Target, ORF41 (possibly one domain of it): MEFPGADKVIVLDTAVGGGKMKHLALRKPMPGDLRGLKLLDVIQMDAGAVANLVPRIALNGFTAQHFYQLEPADLLEVMTEVATFFTKEQLPTQ
Starting nanobody: QVQLQESGGGLVQPGGSLRLSCAASGTSIEGDFLGWYRQAPGKERELVASIVSGGTTYYAESVEGRFTISRDNVKNTLYLQMNSLKPEDTAMYYCRDLNTDSWGQGTQVTVSS

Computed backbone of the complex, before any changes:
């Protein structure tokens, strides 16, 4: 499913928010989204830091409460995708 | 589950205006990723405008500057204000809640002299 304006869309194996939240649609974070956060905490997948950042860049109303409902595999995918926004280079596989 | 009902379509002359409404029921659309799509005869359904949870809007190039998407959380309703209408805007218009992947039934907009 395509979400216009999203830079990443994560399809959850297990919906959160009482079944309403089946996706996490993220735009690219800007420096202002990191206010009050340490970038290193986000890159190192600190759960609290990622839980605070995600709602600032989510396009579909994903909240910190939804984040804390994530099943482990979905949690790892979300944290990984958030951290990789901060890598300079992707391999040629696009 | 959310149910969506479009209204406000009709016949209008080129240069005219229409306001489409999408009334939602069953659950709140507050914070949802919402969009308006259209389908002209013989064409695929295409995105016209969208609005994200934070209120940022996106528009297809063909309608930018002429159409305005908005949401009224109190009325649980999504709107599309369409100005400076052209014959090329003739289509069935659909609202969509992308969170729930729900569609309305559509409302016809016809722009003709």
């Amino acid at each position: 499913m395509e979400f216009p304006g999203a830079d990443k869309v994560i399809v959850l194996d297990t919906a959160v928010g009482g079944g309403k939240m089946k996706h996490l649609a993220l735009r690219k974070p800007m420096p202002g989204d990191l206010r009050g956060l340490k970038l290193l905490d986000v890159i190192q997948m600190d759960a609290g830091a990622v839980a605070n950042l995600v709602p600032r860049i989510a396009l579909n109303g994903f909240t910190a409460q939804h984040f804390y409902q994530l099943e482990p595999a979905d949690l790892l995918e979300v944290m990984t995708e958030v951290a990789t926004f901060f890598t300079k280079e992707q391999l040629p596989t696009q | 589950q959310v149910q969506l009902q479009e209204s406000g379509g009709g016949l209008v002359q080129p240069g005219g205006s229409l306001r489409l409404s999408c009334a939602a029921s069953g659950t709140s659309i507050e914070g949802d990723f919402l969009g308006w799509y259209r389908q002209a005869p013989g064409k695929e359904r295409e995105l016209v405008a969208s609005i994200v949870s934070g209120g940022t809007t996106y528009y297809a190039e063909s309608v930018e500057g002429r159409f305005t998407i908005s949401r009224d959380n109190v009325k649980n309703t999504l709107y599309l204000q369409m100005n400076s209408l052209k014959p090329e805007d003739t289509a069935m218009y659909y609202c969509r809640d992308l969170n729930t992947d729900s569609w309305g039934q559509g409302t016809q907009v016809t722009v003709s002299s």

Residues are numbered sequentially along each chain. The starting nanobody sat on a part of ORF41 that combined apolar side chains (F3, P4 and L59), a positively charged lysine (K20) and exposed backbone at L59, N60 and G61. Its CDR1 supplied F33, against target F3, P4, L59 and N60; D32, in a salt bridge with target K20; G31, bonded backbone to backbone with target G61; and S28, whose backbone hydrogen-bonded to K20. In CDR2, S53 bonded to the backbone of the 59–61 stretch and V52 lay against L59. CDR3 added L98, N99, T100 and D101, and framework residue L47 met P4. Every structure and every binding effect described here was computed, not measured in an experiment.

### Trial 1: F33K

The mutation replaced the CDR1 phenylalanine, which lay against target F3, P4, L59 and N60, with lysine. It was strongly disfavored by the calculation, and the working design was kept. No placement of K33 could be trusted. A likely reason is that a charged side chain suits these largely apolar surroundings poorly.

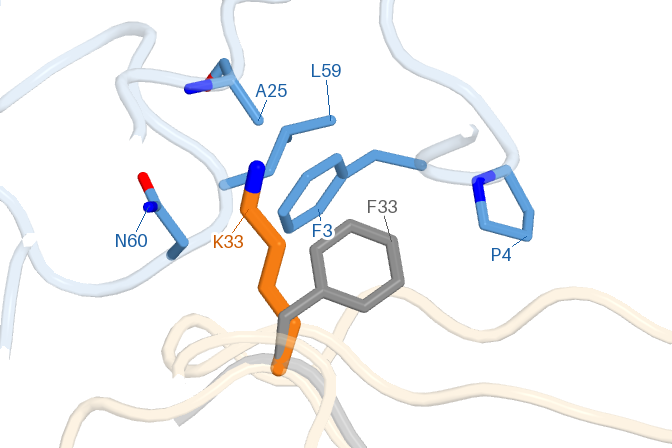
F33K, with the old side chain in gray, the new one in orange and target residues F3, P4, A25, L59 and N60 in blue; the variant is laid onto the earlier design's pose. The close-ups each come from a single predicted structure, whose polar contacts are dashed; the text follows the consensus of the predictions, so the two can differ.

### Trial 2: F33L and L98I

Two mutations were made together. F33 was the CDR1 aromatic described above; L98, in CDR3, lay against target F3. The pair was predicted to diminish binding, and neither mutation was carried forward. The model gave no reliable contacts for L33 or I98. Both replacements are apolar, so loss of greasy character is not the obvious cause, and the trial cannot say which mutation did the harm.

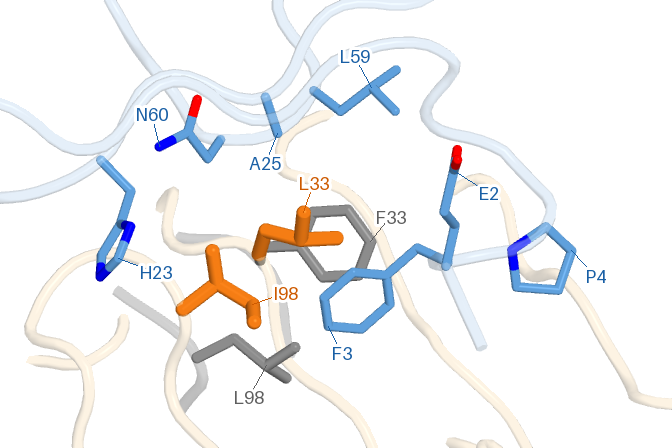
F33L and L98I beside target residues E2, F3, P4, H23, A25, L59 and N60.

### Trial 3: G31A and D32E

These neighboring CDR1 mutations touched two different contacts: the backbone pairing of G31 with target G61, and the salt bridge from D32 to target K20. Together they were predicted to be severely damaging, so the working design stood. Neither new residue was placed with confidence. Glutamate keeps the negative charge but is longer than aspartate, which may have mattered; the alanine could equally have contributed.

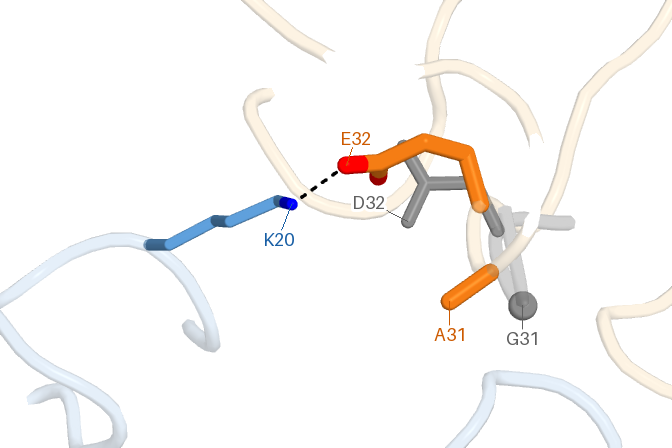
G31A and D32E near target K20.

### Trial 4: G31E and D101N

G31 was again paired with the backbone of target G61, while D101, in CDR3, rested against target M1. With both changed, affinity was expected to fall, and the working design was retained. E31 kept the backbone bond to G61, and N101 moved its contact from M1 to target H23. These contacts do not explain the loss, nor do they assign it to one mutation.

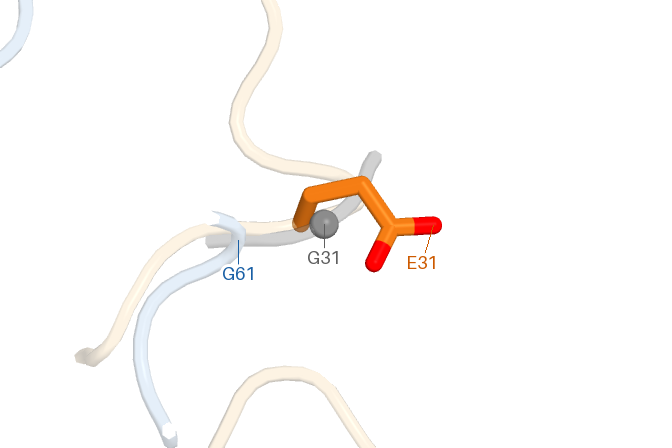
G31E beside target G61.

### Trial 5: L98S and T100D

Both mutations lay in CDR3. L98 met target F3, and T100 lay against target K20. The pair was predicted to boost binding, and both mutations entered the working design. S98 stayed against F3 and its backbone gained a hydrogen bond to target H23. D100 touched K20 and K22, with a backbone hydrogen bond to K22. N99 also gained contact with target M21 and a backbone pairing with K22, although the S53 side chain lost its bonds to the backbone of L59 and G61. An acid beside two lysines is a plausible source of the gain, but the two mutations were not separated.

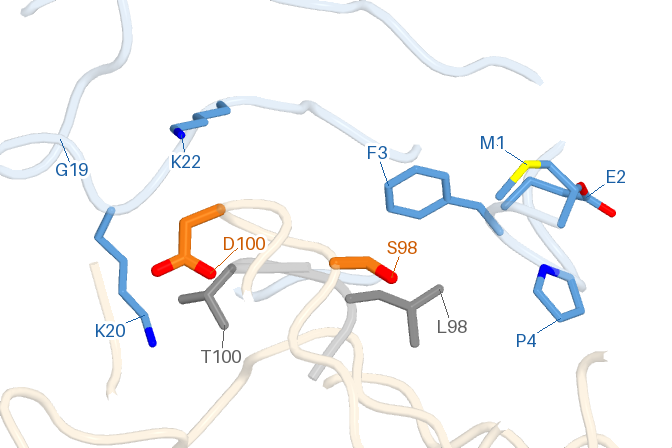
L98S and T100D with target residues M1, E2, F3, P4, G19, K20 and K22.

### Trial 6: G31F

This mutation put a large aromatic side chain at the CDR1 glycine paired with target G61. The calculation found essentially no change, so the working design kept its glycine. F31 preserved the backbone bond, and R96 of the binder picked up a contact with target M1. The bond belongs to the backbone, which probably explains why it survived the added bulk.

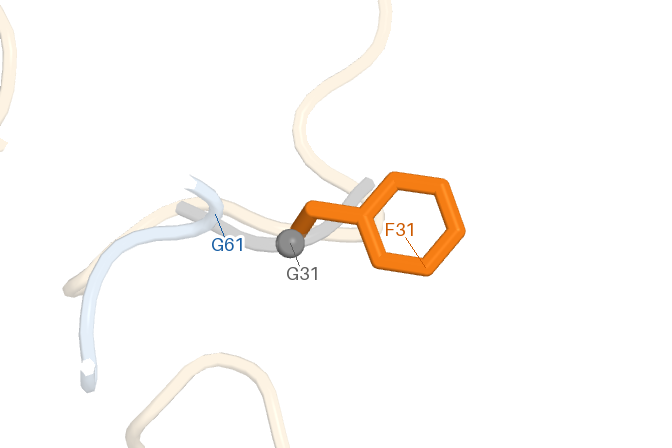
G31F beside target G61.

### Trial 7: D32I

Here the CDR1 aspartate that formed a salt bridge with target K20 became isoleucine. The mutation was predicted to be highly damaging and was not kept. No dependable pose emerged for I32. Isoleucine has no charge with which to answer the lysine, the simplest explanation for the loss.

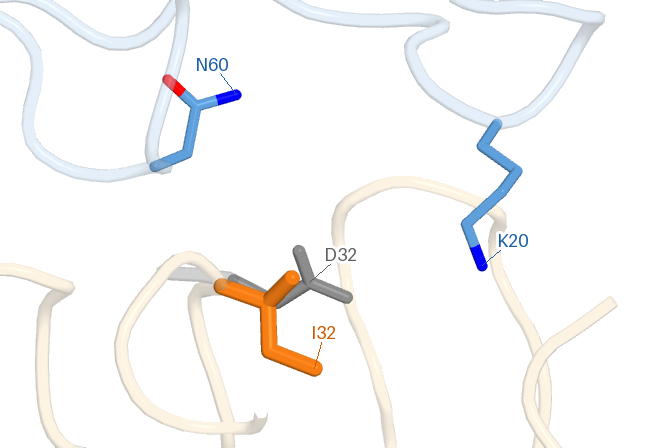
D32I near target residues K20 and N60.

### Trial 8: F33L

This trial tested leucine alone at position 33. In the working design, F33 now reached target A25 as well as F3, P4, L59 and N60. The mutation was expected to reduce affinity greatly, and F33 remained. L33 held on to F3 and N60 only, while the S53 side chain regained a bond to the backbone of L59. Leucine is apolar but smaller and not aromatic, so it probably fills this site less well.

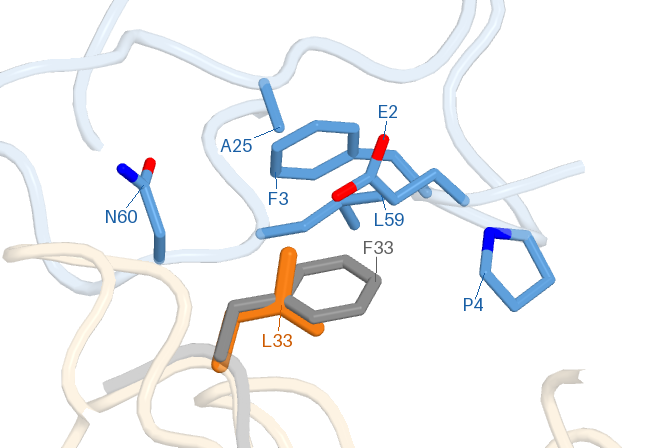
F33L with target residues E2, F3, P4, A25, L59 and N60.

### Trial 9: D32N and S53A

D32 made the salt bridge to target K20. S53, in CDR2, paired with L59 through its backbone and lay against target L59 and N60. Changing both was disfavored by the calculation, and the working design was left as it was. A53 kept all the contacts of S53, whereas N32 only grazed N60, and the backbone of S28 lost its bond to K20. The loss of charge at position 32 is the likelier cause, though S53A was not tested by itself.

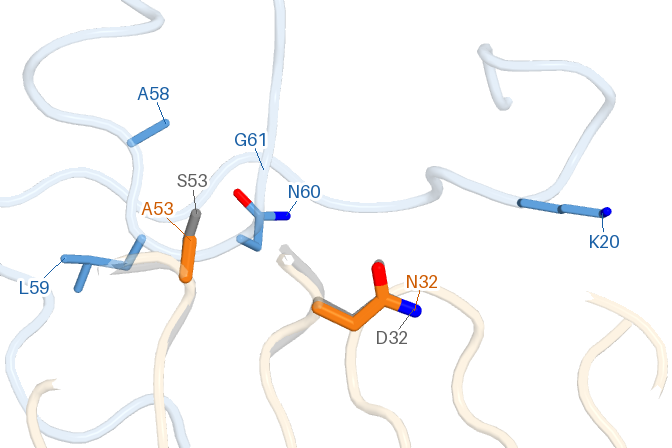
D32N and S53A with target residues K20, A58, L59, N60 and G61.

### Trial 10: N99E

N99, in CDR3, lay against target M21 and N60, paired with K22 through its backbone and used its side chain to bond to the backbone of N60. Replacing it with glutamate was predicted to diminish binding sharply, and N99 was kept. The binder shifted on the target, E99 formed a salt bridge with target R56, and contacts from L47 to P4 and from D100 to K20 and K22 were lost. The new acid may have been drawn to the arginine at the expense of the original arrangement.

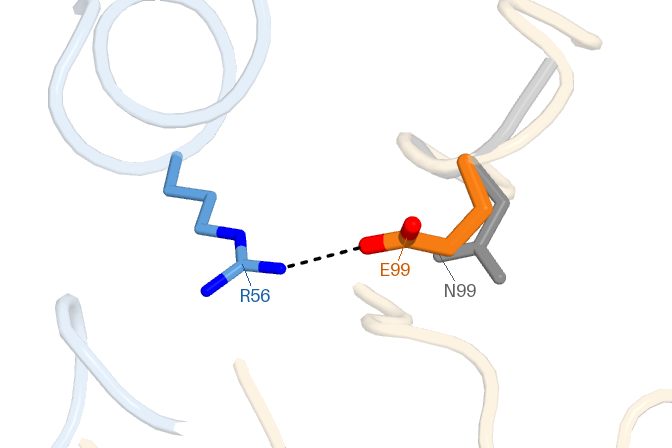
N99E beside target R56, with the old binder laid onto the new pose.

### Trial 11: N99L

The same asparagine, with the same contacts to target M21, K22 and N60, was changed to leucine. By the model's estimate this mutation was very damaging, and the working design did not change. L99 had no pose worth interpreting. Its side chain cannot make the hydrogen bond that asparagine made to the backbone of N60, which may account for much of the loss.

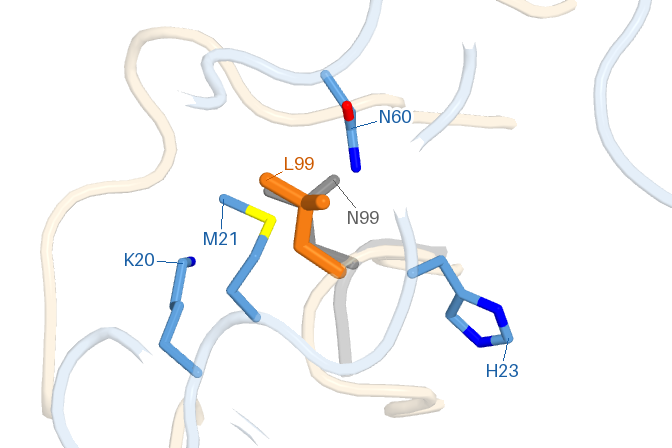
N99L, laid onto the earlier design's pose, with target residues K20, M21, H23 and N60.

### Trial 12: D32E

This trial isolated glutamate at position 32, where aspartate bridged to target K20. The change was strongly disfavored by the calculation, so aspartate stayed. E32 still formed the salt bridge, and the S53 side chain gained a bond to the backbone of L59, but the backbone of S28 lost its bond to K20. Negative charge alone was evidently not enough in the model; the longer side chain may have disturbed the surrounding loop.

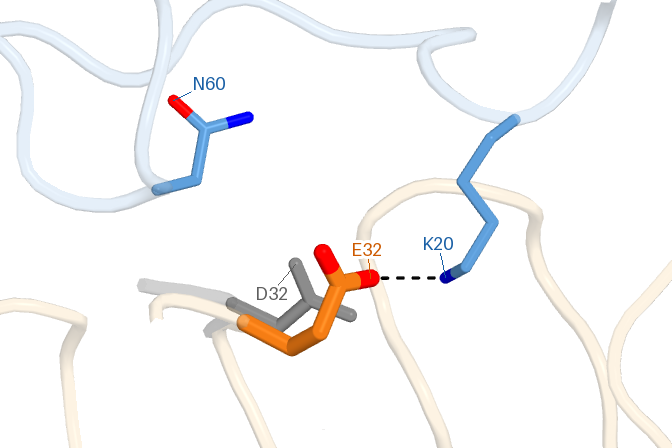
D32E near target residues K20 and N60.

### Trial 13: S53D and D101T

S53 paired with the backbone of target L59 and lay against L59 and N60. D101, in CDR3, now hydrogen-bonded to target H23 and rested against it. The two mutations together were expected to reduce affinity by a wide margin, and both were dropped. Neither D53 nor T101 was modelled with confidence, so the contacts offer no explanation and the blame cannot be divided.

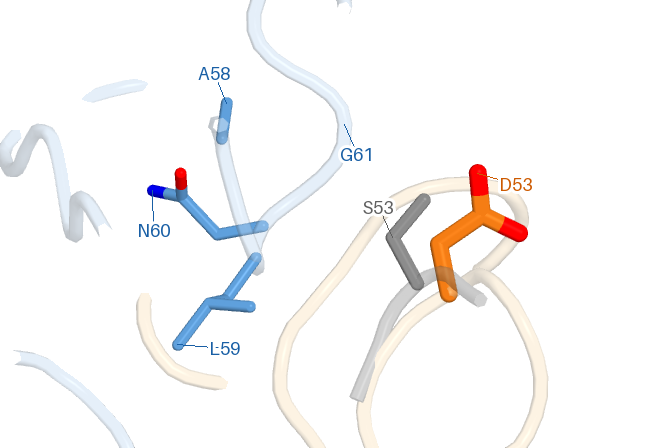
S53D, laid onto the earlier design's pose, with target residues A58, L59, N60 and G61.

### Trial 14: S98Y

S98 touched target F3, and its backbone hydrogen-bonded to H23. With tyrosine in its place, binding was predicted to diminish, and the serine was retained. Y98 still met F3 but lost the bond to H23, even as the S53 side chain gained one to the backbone of L59. The bulk of tyrosine may have displaced the backbone at this point.

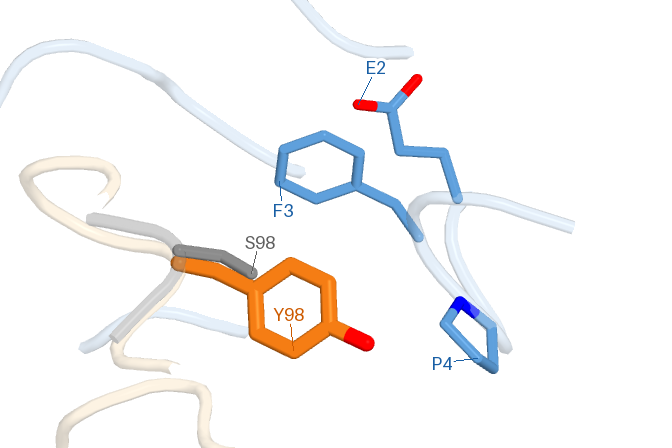
S98Y with target residues E2, F3 and P4.

### Trial 15: G54D

G54 sits in CDR2, next to S53, and had no steady contact with the target. Its mutation to aspartate was predicted to be advantageous, and D54 joined the working design. D54 made no steady contact either. The S53 side chain did gain a bond to the backbone of L59, but the same gain had accompanied losing mutations, so the contacts do not fully explain the improvement.

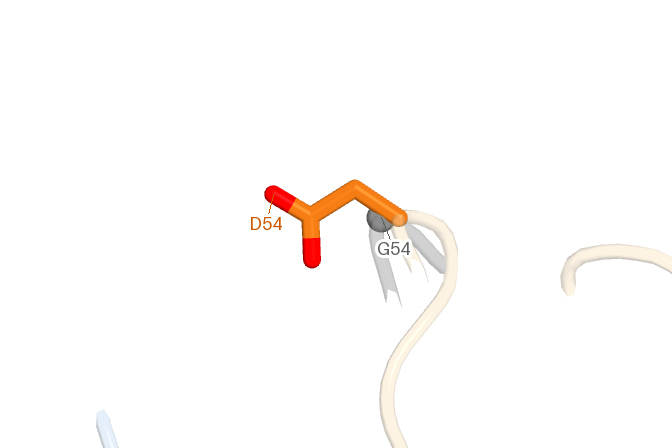
G54D, with no target residue close enough to be drawn.

### Trial 16: D100P and D101M

D100 now paired with the backbone of target K20, lay against its side chain and bonded through its own backbone to K22. D101 made only glancing contact with K22 and H23. The double mutation was predicted to be severely damaging, and the working design was kept. The binder adopted a different pose in which neither P100 nor M101 held a steady contact. Proline is both uncharged and conformationally rigid, a poor replacement on either count, though M101 may have added to the harm.

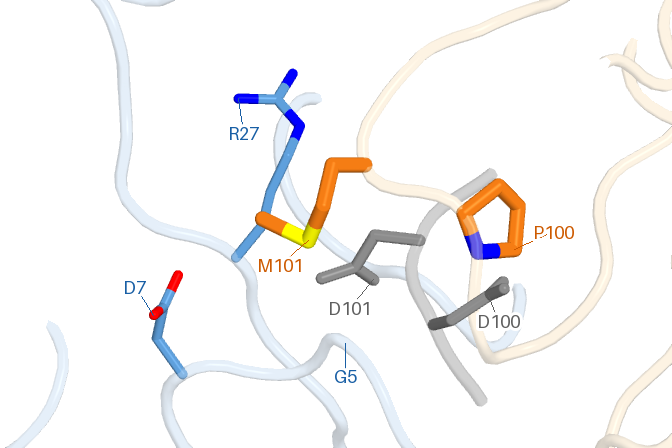
D100P and D101M with target residues G5, D7 and R27, the old binder laid onto the new pose.

### Trial 17: S28N and D100H

The backbone of S28 bonded to target K20, and D100 made the contacts with K20 and K22 just described. Changing both residues was heavily disfavored by the calculation, and neither change was adopted. No trustworthy pose was found for N28 or H100. Histidine lacks aspartate's negative charge, which probably matters beside two lysines, but the part played by S28N is unknown.

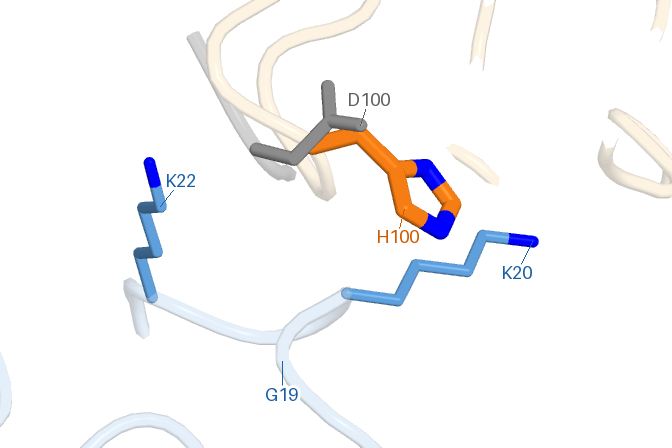
D100H, laid onto the earlier design's pose, with target residues G19, K20 and K22.

### Trial 18: R96D and D100E

R96, in CDR3, had no steady contact with the target, while D100 held its place at K20 and K22. Affinity was expected to drop steeply with both mutations, so the working design stood. D96 and E100 could not be placed reliably. Glutamate preserves the charge at position 100, so charge loss there is not the answer; its extra length or the reversed charge at position 96 could be responsible.

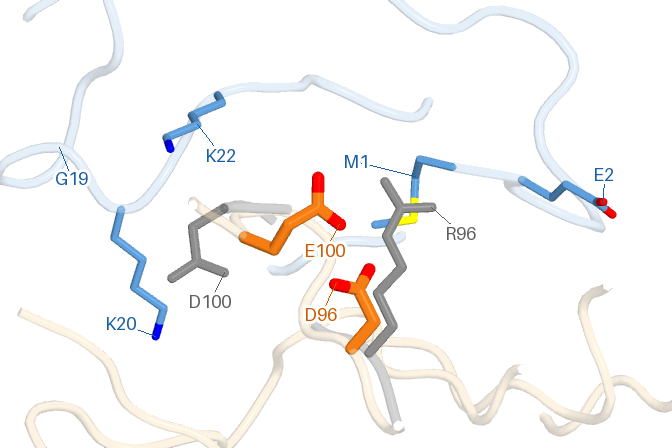
R96D and D100E with target residues M1, E2, G19, K20 and K22.

### Trial 19: G31L and F33Y

G31 paired with the backbone of target G61, and F33 lay against F3, P4, A25, L59 and N60. The two mutations together were predicted to be tolerated, with no clear change in binding, and the working design was left unaltered. L31 kept its backbone bond. Y33 kept F3, L59 and N60, and its side chain bonded to the backbone of P4. Binder residues Y37 and W103 gained contact with target M1, while S50 lost P4. Tyrosine retains the aromatic ring, which may be why position 33 accepted it.

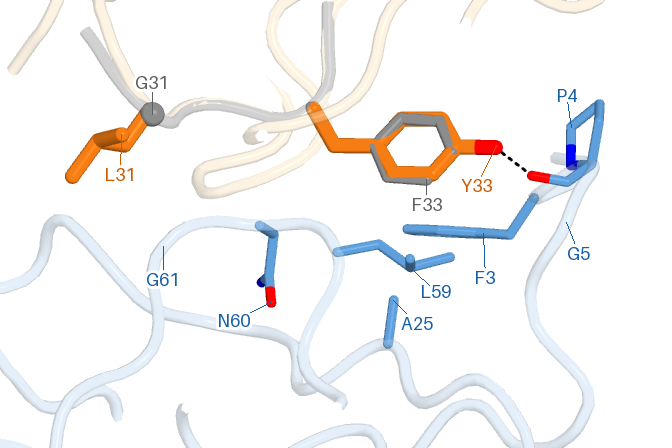
G31L and F33Y with target residues F3, P4, G5, A25, L59, N60 and G61.

### The best design

The best design overall carried L98S, T100D and G54D. Its binding was predicted to be much stronger than that of the starting nanobody, and its modelled interface was held with moderate confidence.

Final nanobody: QVQLQESGGGLVQPGGSLRLSCAASGTSIEGDFLGWYRQAPGKERELVASIVSDGTTYYAESVEGRFTISRDNVKNTLYLQMNSLKPEDTAMYYCRDSNDDSWGQGTQVTVSS

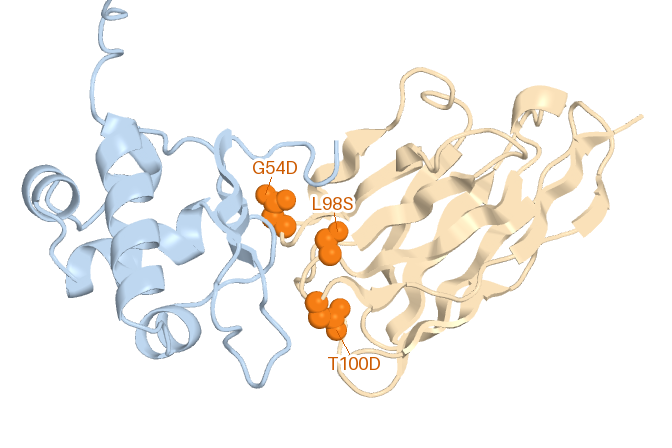
The whole final complex, with ORF41 in pale blue, the nanobody in pale orange and the side chains that differ from the start shown as orange spheres.

### What ORF41 wants from a binder

The predictions favor an aromatic side chain at position 33, set against target F3, P4, A25, L59 and N60. Phenylalanine served well and tyrosine appeared acceptable, though it was tried only alongside G31L; lysine and leucine were strongly disfavored.

At position 32 they favor aspartate specifically, facing target K20. Isoleucine and glutamate each failed alone, the latter despite keeping the salt bridge, so both charge and length seem to count. Position 31 matters mainly for its backbone bond to G61. It tolerated phenylalanine, and leucine in a neutral pair, while the losses with alanine and glutamate came in combinations.

In CDR3, the predictions favor asparagine at position 99, where both glutamate and leucine were very damaging. They also favor aspartate at position 100, near K20 and K22; proline, histidine and glutamate all fared badly there, but always with a second mutation. A small serine at position 98 looks preferable to tyrosine, while its advantage over leucine was seen only together with T100D.

In CDR2, S53 is best left in place, with the caution that its replacements were never tested alone. Aspartate at position 54 was favored without touching the target, a reminder that a contact list does not capture everything the calculation rewards. Overall, the predictions advise against placing positive charge in the apolar patch, removing the acids that face the lysines, or assuming that a preserved contact means preserved affinity.